The target is PRTRC system protein C from Marinobacter.

Target sequence: MATITTLTRVFRLGATDLPDPDPDLTPEQVLEAYKEQYPSLRYGKVQEVGIEADTLVYQLVPAELHPNG

Starting minibinder sequence: DLNDPRYRVVITPYAPGVLIVRWRAVDGKVRMIVIRKIPGEPYSEADLEAVRRKMRSLGATELHFQNFLRNLRRLLQ

Co-folded model of the target and the binder:
């Protein structure tokens, strides 16, 4: 027996869950779409966290600012 | 036409027994559902009808559902 529920995506930056700007975009394309608003994401990455209830959560990980380590 | 990109349905295996299904609804908005089943359990006719009803309630056409079936069969091979 299958359970079927509506799923939405969110993109978590720190403590803030950002909306999905366009469900047609890959997670990497969403990261690119947010780089202009959040310059710390310019060299960042996106990682799938998993499903929390009916939400597919991705983490937007800002670039590490360690010029010498 | 089943190959018309307006009716494309993408199935992404997420975990054992868990599929994410994505399509563009007739209102132009992308919709997603998650299907959860016991791993290894076949899709019954009741399961497939439940998926059809859920997709149709979220703006899918019959062609979207037929694309889902085609892609599901390919995935489960």
């Amino acid at each position: 027996m299958a359970t079927i529920t509506t799923l939405t995506r969110v993109f978590r930056l720190g403590a803030t869950d950002l909306p999905d700007p366009d469900p047609d975009l890959t997670p990497e394309q969403v990261l690119e779409a947010y780089k202009e608003q959040y310059p710390s994401l310019r060299y960042g990455k996106v990682q799938e966290v998993g499903i929390e209830a009916d939400t597919l959560v991705y983490q937007l990980v800002p670039a590490e600012l360690h010029p010498n380590g | 036409d089943l190959n018309d990109p307006r009716y494309r349905v993408v199935i992404t295996p997420y975990a054992p027994g868990v599929l994410i299904v994505r399509w563009r609804a007739v209102d132009g908005k992308v919709r997603m559902i998650v299907i959860r089943k016991i791993p290894g359990e076949p899709y019954s006719e009741a399961d497939l009808e439940a998926v059809r009803r859920k997709m149709r309630s979220l703006g899918a056409t019959e062609l979207h559902f037929q694309n889902f079936l085609r892609n599901l069969r390919r995935l489960l091979q």

Every structure and binding effect described here is a computed prediction, however plausible, and none has been measured.

The first design makes the swap M32→V in the binder's third strand. M32 pairs its backbone with target L7 and lies against L7, T8 and R9. The modelled interaction gets weaker. Valine keeps only a side-chain contact with L7, and the backbone pairing is lost, probably because this short, branched residue covers too little of the target's surface. The starting sequence remains the working design.

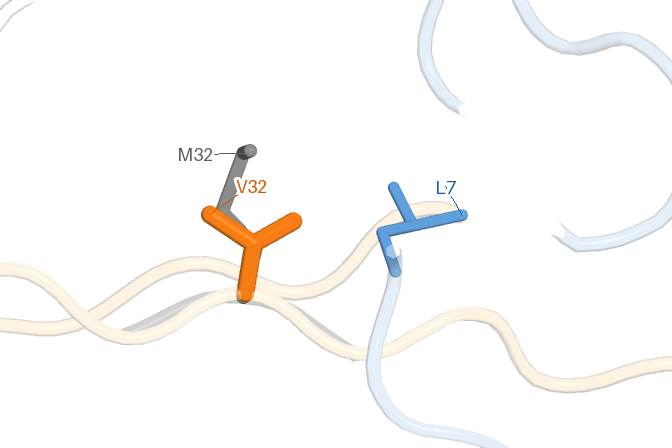
M32→V beside target L7, with the old binder laid onto the new pose: old side chain gray, new one orange, target blue. Throughout, dashed lines are the polar contacts of just the one model drawn; the text counts only contacts that most of the models share.

Next come V34→H, I35→K and V51→W. V34, in the same strand, pairs with the backbone of target T5 and touches T5 and L7, while I35 and the first helix's V51 rest against target I4. The modelled interface deteriorates sharply, leaving no reliable pose. Polar groups and extra bulk may disrupt this close-fitting hydrophobic region, but no single swap can be blamed.

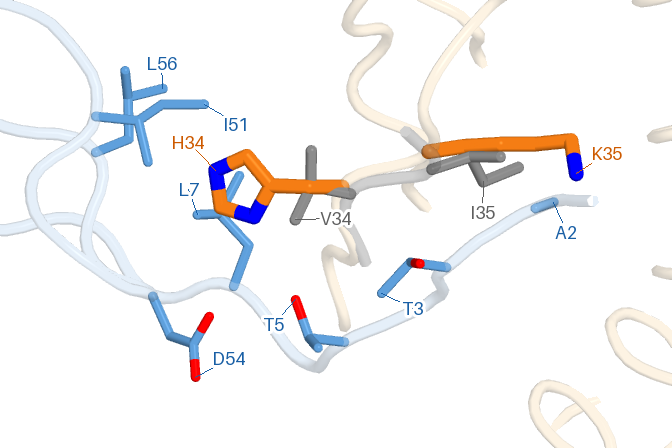
V34→H and I35→K laid onto the earlier pose, among target residues including T3, T5, L7 and I51.

R24→Q is tried with A50→G. Binder R24, in the second strand, forms a salt bridge with target D24, and A50, in the first helix, grazes target I4. The pair is expected to make little difference and is not kept. Glutamine finds no lasting partner, but binder V30 gains a backbone hydrogen bond to D24. The R24 bridge seems dispensable, perhaps because binder R22 also pairs with that aspartate.

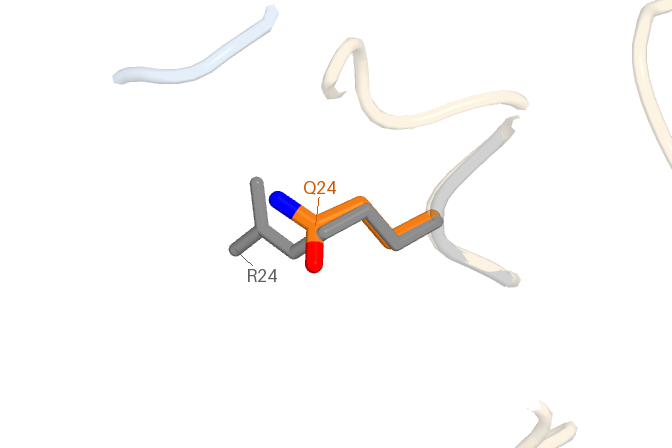
R24→Q with the old binder laid onto the new pose, and no target residue near enough to draw.

V34→Q and L58→N replace the valine beside target T5 and L7 and a first-helix leucine that just brushes target T6. Together they are expected to hurt. Q34 keeps the backbone pairing and adds a hydrogen bond to T5, but binder R36 loses its bonds to target T5 and A53. N58 remains marginal. The new polar bond may not repay the cost of placing an amide in hydrophobic surroundings.

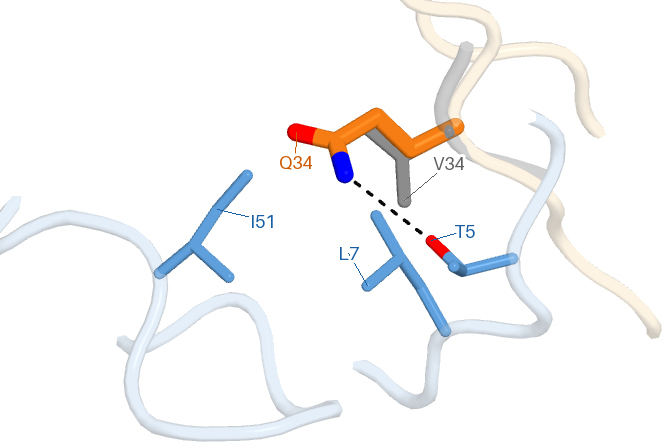
V34→Q with target T5, L7 and I51.

The following design combines I33→L in the third strand with K54→F in the first helix. Both old residues lie against target I4 and T5. The modelled interaction weakens. Although F54 and binder L58 now reach target T6, L33 loses T5 and binder I35 loses I4. The aromatic ring may rearrange the packing around I4, though the two swaps cannot be separated.

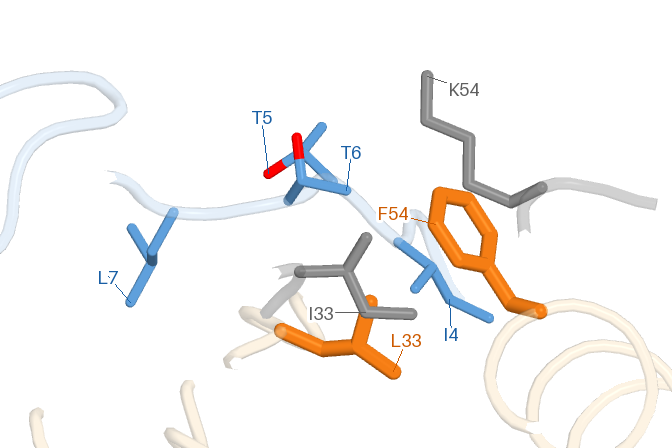
I33→L and K54→F along target I4, T5, T6 and L7.

K54→V alone shortens that same lysine, which touches target I4 and T5. The modelled interface is essentially unchanged, and the working design keeps K54. Valine holds only the I4 contact, suggesting that neither the lysine's charge nor its reach to T5 is essential here.

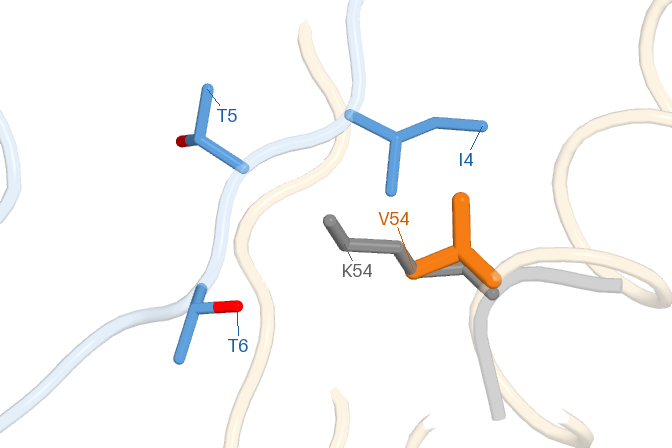
K54→V beside target I4, T5 and T6.

R22→F and D47→Q each remove a charge. R22, in the second strand, bridges to target D24, while D47, in the first helix, touches target M1 and A2 and hydrogen-bonds to the A2 backbone. This combination is expected to hurt. F22 has no steady contact, Q47 merely touches A2, and binder E41 loses its bond to the M1 backbone. The cost plausibly lies in the missing polar contacts, at either site or both.

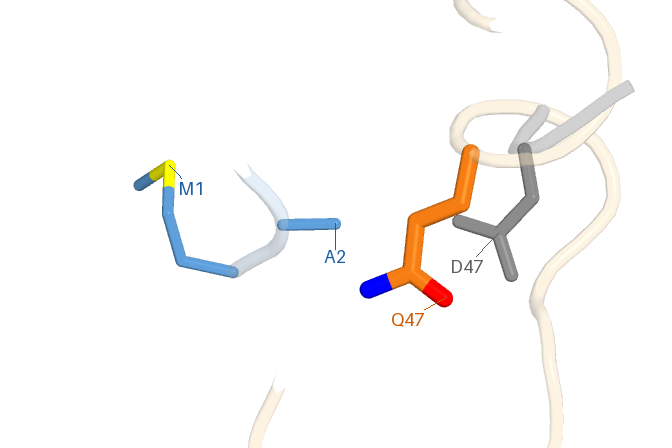
D47→Q near target M1 and A2.

Another design makes Y14→H, D47→E and A50→G. Y14, in the first strand, covers target E48, G50 and I51 and hydrogen-bonds to the I51 backbone. D47 holds the target's N-terminus, and A50 skims I4. The modelled interaction stays about as strong, and none of the swaps is adopted. Histidine still touches G50 and I51 but loses the hydrogen bond, whereas E47 bonds to the backbones of both M1 and A2. Gains may offset losses, and either acidic residue appears workable at 47.

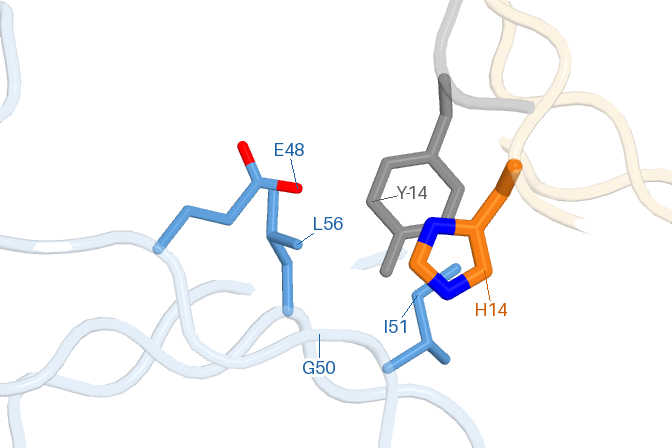
Y14→H with target E48, G50, I51 and L56.

V34→I adds one carbon to the strand residue that touches target T5 and L7. The modelled interface improves. Isoleucine preserves the backbone pairing and both contacts and also reaches target I51, although binder R36 gives up its hydrogen bond to T5. The likely gain is better filling of the hydrophobic space between L7 and I51. This becomes the working design.

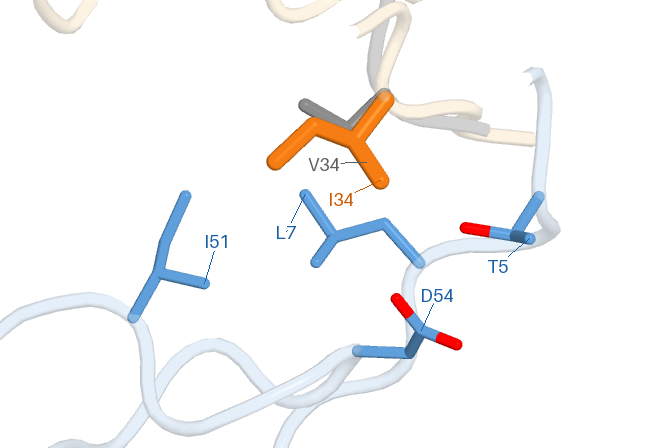
V34→I among target T5, L7, I51 and D54.

On that background come D1→N, I34→L and L58→M. Binder D1 has no stable target contact, I34 touches T5, L7 and I51, and L58 only brushes T6. The set is expected to help, and all three swaps enter the working design. L34 retains the backbone pairing and the L7 and I51 contacts but no longer leans on T5. M58 settles against T6, while N1 stays unengaged. Methionine's longer reach may contribute, but the credit belongs to the group.

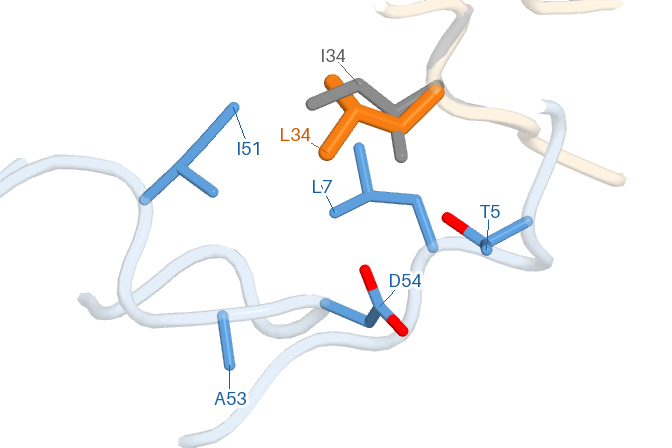
I34→L with target T5, L7, I51, A53 and D54.

L34→I, reversing the swap beside target L7 and I51, is paired with Q66→E at a second-helix position that has no lasting target contact. The modelled interaction holds level, so L34 and Q66 stay. I34 and binder K54 regain contact with target T5, and E66 finds no partner. Leucine and isoleucine seem to fill this site about equally well.

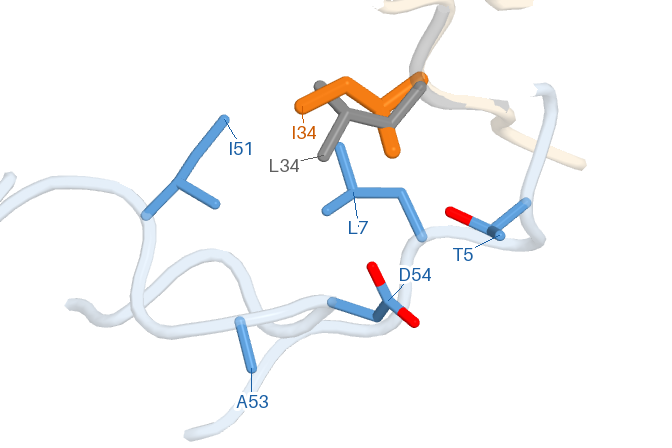
L34→I with target T5, L7, I51, A53 and D54.

K37→L changes a loop residue lying against target A2, and M58→L changes the helix residue against T6. The modelled interface deteriorates. L37 touches both M1 and A2, while L58 largely withdraws from T6. The added contact does not rescue the design, perhaps because lysine suits a loop position near solvent better than leucine does.

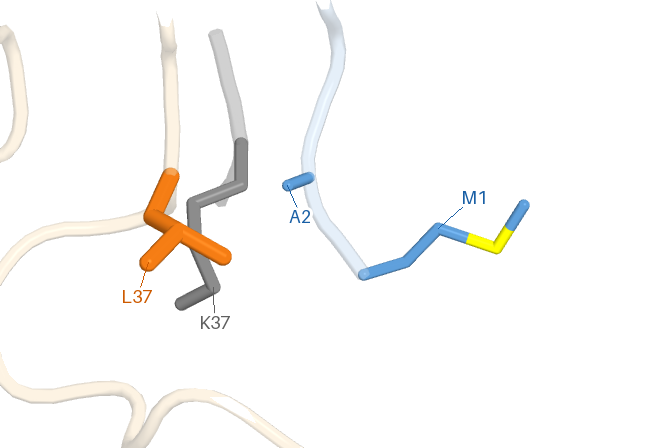
K37→L beside target M1 and A2.

The next swaps are I33→N, D47→Y and K54→R. I33 touches target I4 and T5, D47 holds M1 and A2, and K54 now rests on I4 and hydrogen-bonds to T6. The result is a weaker modelled interaction. N33 bonds to the T5 backbone, R54 reproduces the lysine's contacts, and Y47 shifts toward T3, bonding to its backbone and abandoning M1. Both designs lacking an acid at 47 have lost ground, which hints at a preference, though each carries other swaps.

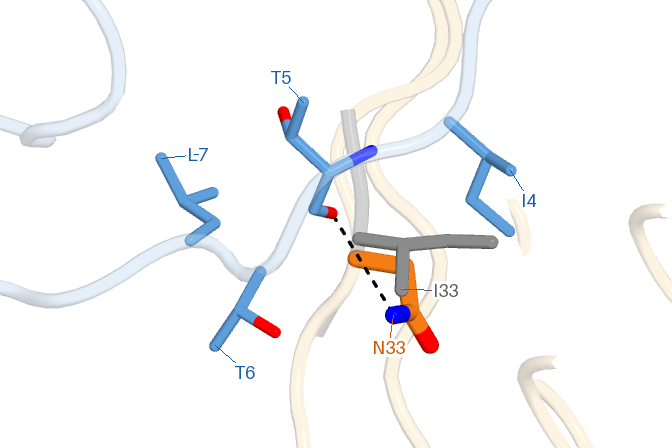
I33→N along target I4, T5, T6 and L7.

P42→T alters a binder loop residue with no persistent target contact. It is expected neither to help nor to hurt, and proline stays. Threonine does not engage the target either, and the loop apparently tolerates losing proline's rigidity.

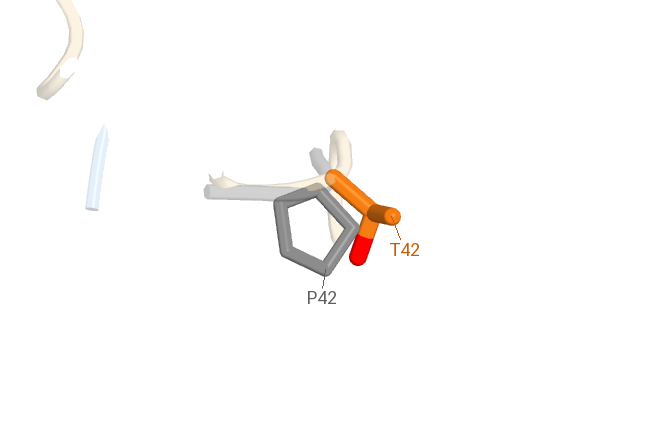
P42→T, with no target residue close enough to show.

L34→D comes with E41→D. L34 sits against target L7 and I51, while the loop residue E41 only grazes M1 at this stage. The modelled interaction gets much weaker. D34 keeps the backbone pairing and L7 but loses I51, and D41 has no steady contact. Binder R36 also loses its hydrogen bond to target A53 and the salt bridge it has formed with target D54. A carboxylate in a hydrophobic site, near the target's own aspartate, is the likeliest cause.

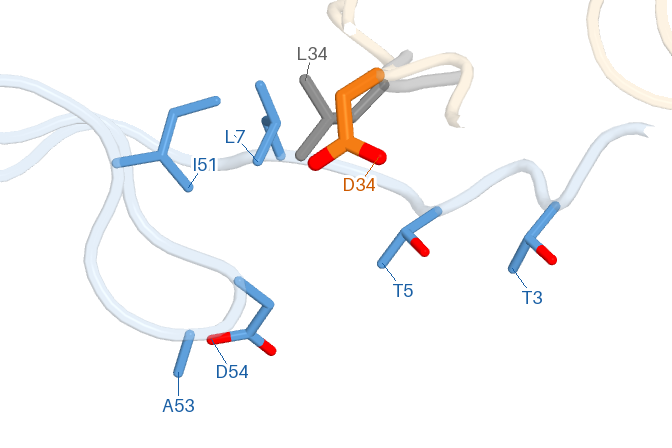
L34→D among target T3, T5, L7, I51, A53 and D54.

M58→L is now tested alone, again replacing the methionine against target T6. The modelled interface is much the same, and M58 is retained. Leucine scarcely reaches T6, while binder K54 recovers its contact with T5. This points to K37→L as the costly half of the earlier pair, and suggests that methionine alone does not explain the gain it arrived with.

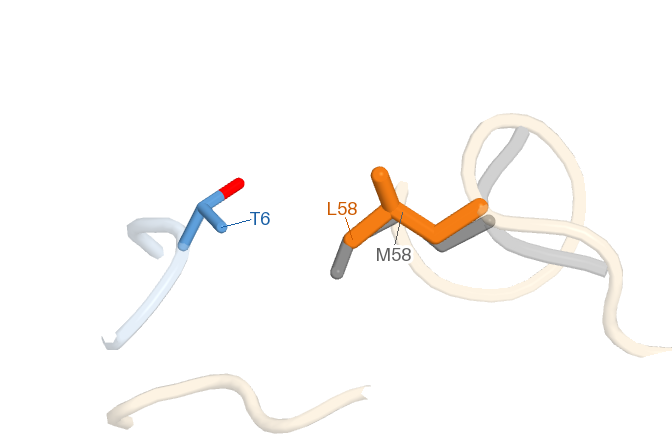
M58→L beside target T6.

Y14→K, M32→N and K54→R follow. Y14 touches target G50 and I51 and bonds to the I51 backbone, M32 pairs with L7 and touches L7 and R9, and K54 meets I4 and T6. These swaps are expected to hurt badly. K14 gains a salt bridge with target E48 but loses G50 and the hydrogen bond. N32 keeps the pairing but loses R9, and R54 adds a bond to the I4 backbone. Binder I33, I35 and M58 lose T5, I4 and T6, respectively. The new polar contacts apparently cannot replace so much lost packing.

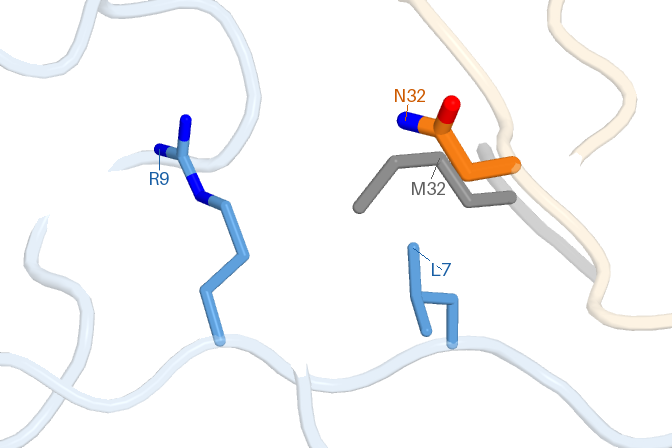
M32→N with target L7 and R9.

M32→L and I33→S change neighbors in the third strand, where M32 touches target L7 and R9, and I33 touches I4 and T5. The modelled interaction gets stronger, and both swaps join the working design. L32 preserves the backbone pairing and reaches R9, which valine and asparagine did not. S33 touches only I4. Elsewhere, binder Y14 trades its G50 contact for a hydrogen bond to E48, R22 bridges to D24, and Y43 meets A2, while V30 loses its backbone bond to D24. The binder may seat itself differently, but the local contacts do not explain the gain.

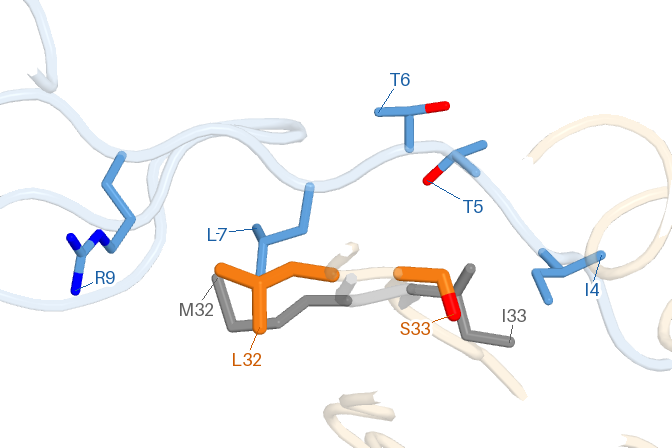
M32→L and I33→S along target I4, T5, T6, L7 and R9.

V30→F and R36→N also fall in the third strand. V30 touches target P23 and D24, while R36 pairs with the T3 backbone, bonds to the A53 backbone and bridges to D54. The modelled interface deteriorates severely. F30 touches the same residues as valine, but N36 keeps only the T3 pairing. The bond from binder Y14 to E48 and the bridge from R22 to D24 also disappear. Losing arginine's reach and charge is a likely cause, though phenylalanine's bulk may share the blame.

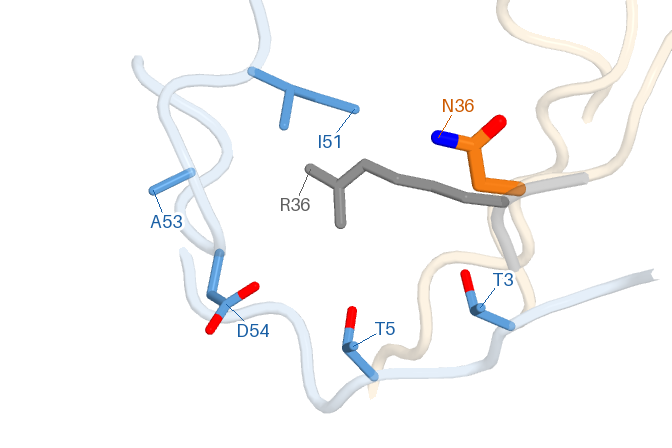
R36→N with target T3, T5, I51, A53 and D54.

The best design overall therefore carries D1→N, M32→L, I33→S, V34→L and L58→M relative to the start. Its predicted binding is far better, and its interface is modelled with confidence.

Final sequence: NLNDPRYRVVITPYAPGVLIVRWRAVDGKVRLSLIRKIPGEPYSEADLEAVRRKMRSMGATELHFQNFLRNLRRLLQ

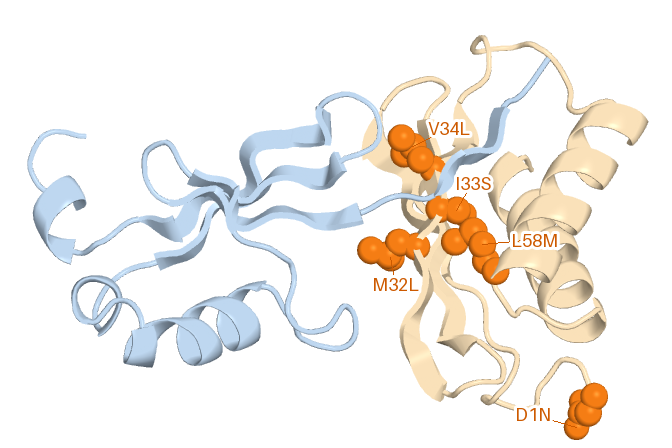
The final complex, with the target pale blue, the binder pale orange and side chains that differ from the start as orange spheres.

The predictions favor a binder strand running along the target's N-terminal segment, with binder positions 32, 34 and 36 pairing with the backbones of target L7, T5 and T3. Position 34 does best with leucine or isoleucine, filling the space between target L7 and I51. Position 32 suits leucine or methionine, long enough to reach target R9. Arginine is favored at 36, where it meets target A53 and D54, although it was never swapped alone.

Around that strand, the favored designs keep binder I35 and V51 against target I4, Y14 against target I51, R22 near target D24, and K37 and an acidic residue at 47 by the target's N-terminus. Binder positions 24, 42, 58 and 66 look more permissive, 54 accepts valine, and 33 can be as small as serine. The predictions argue against polar or charged side chains at 34, valine or asparagine at 32, and gaining a polar contact at the expense of hydrophobic packing.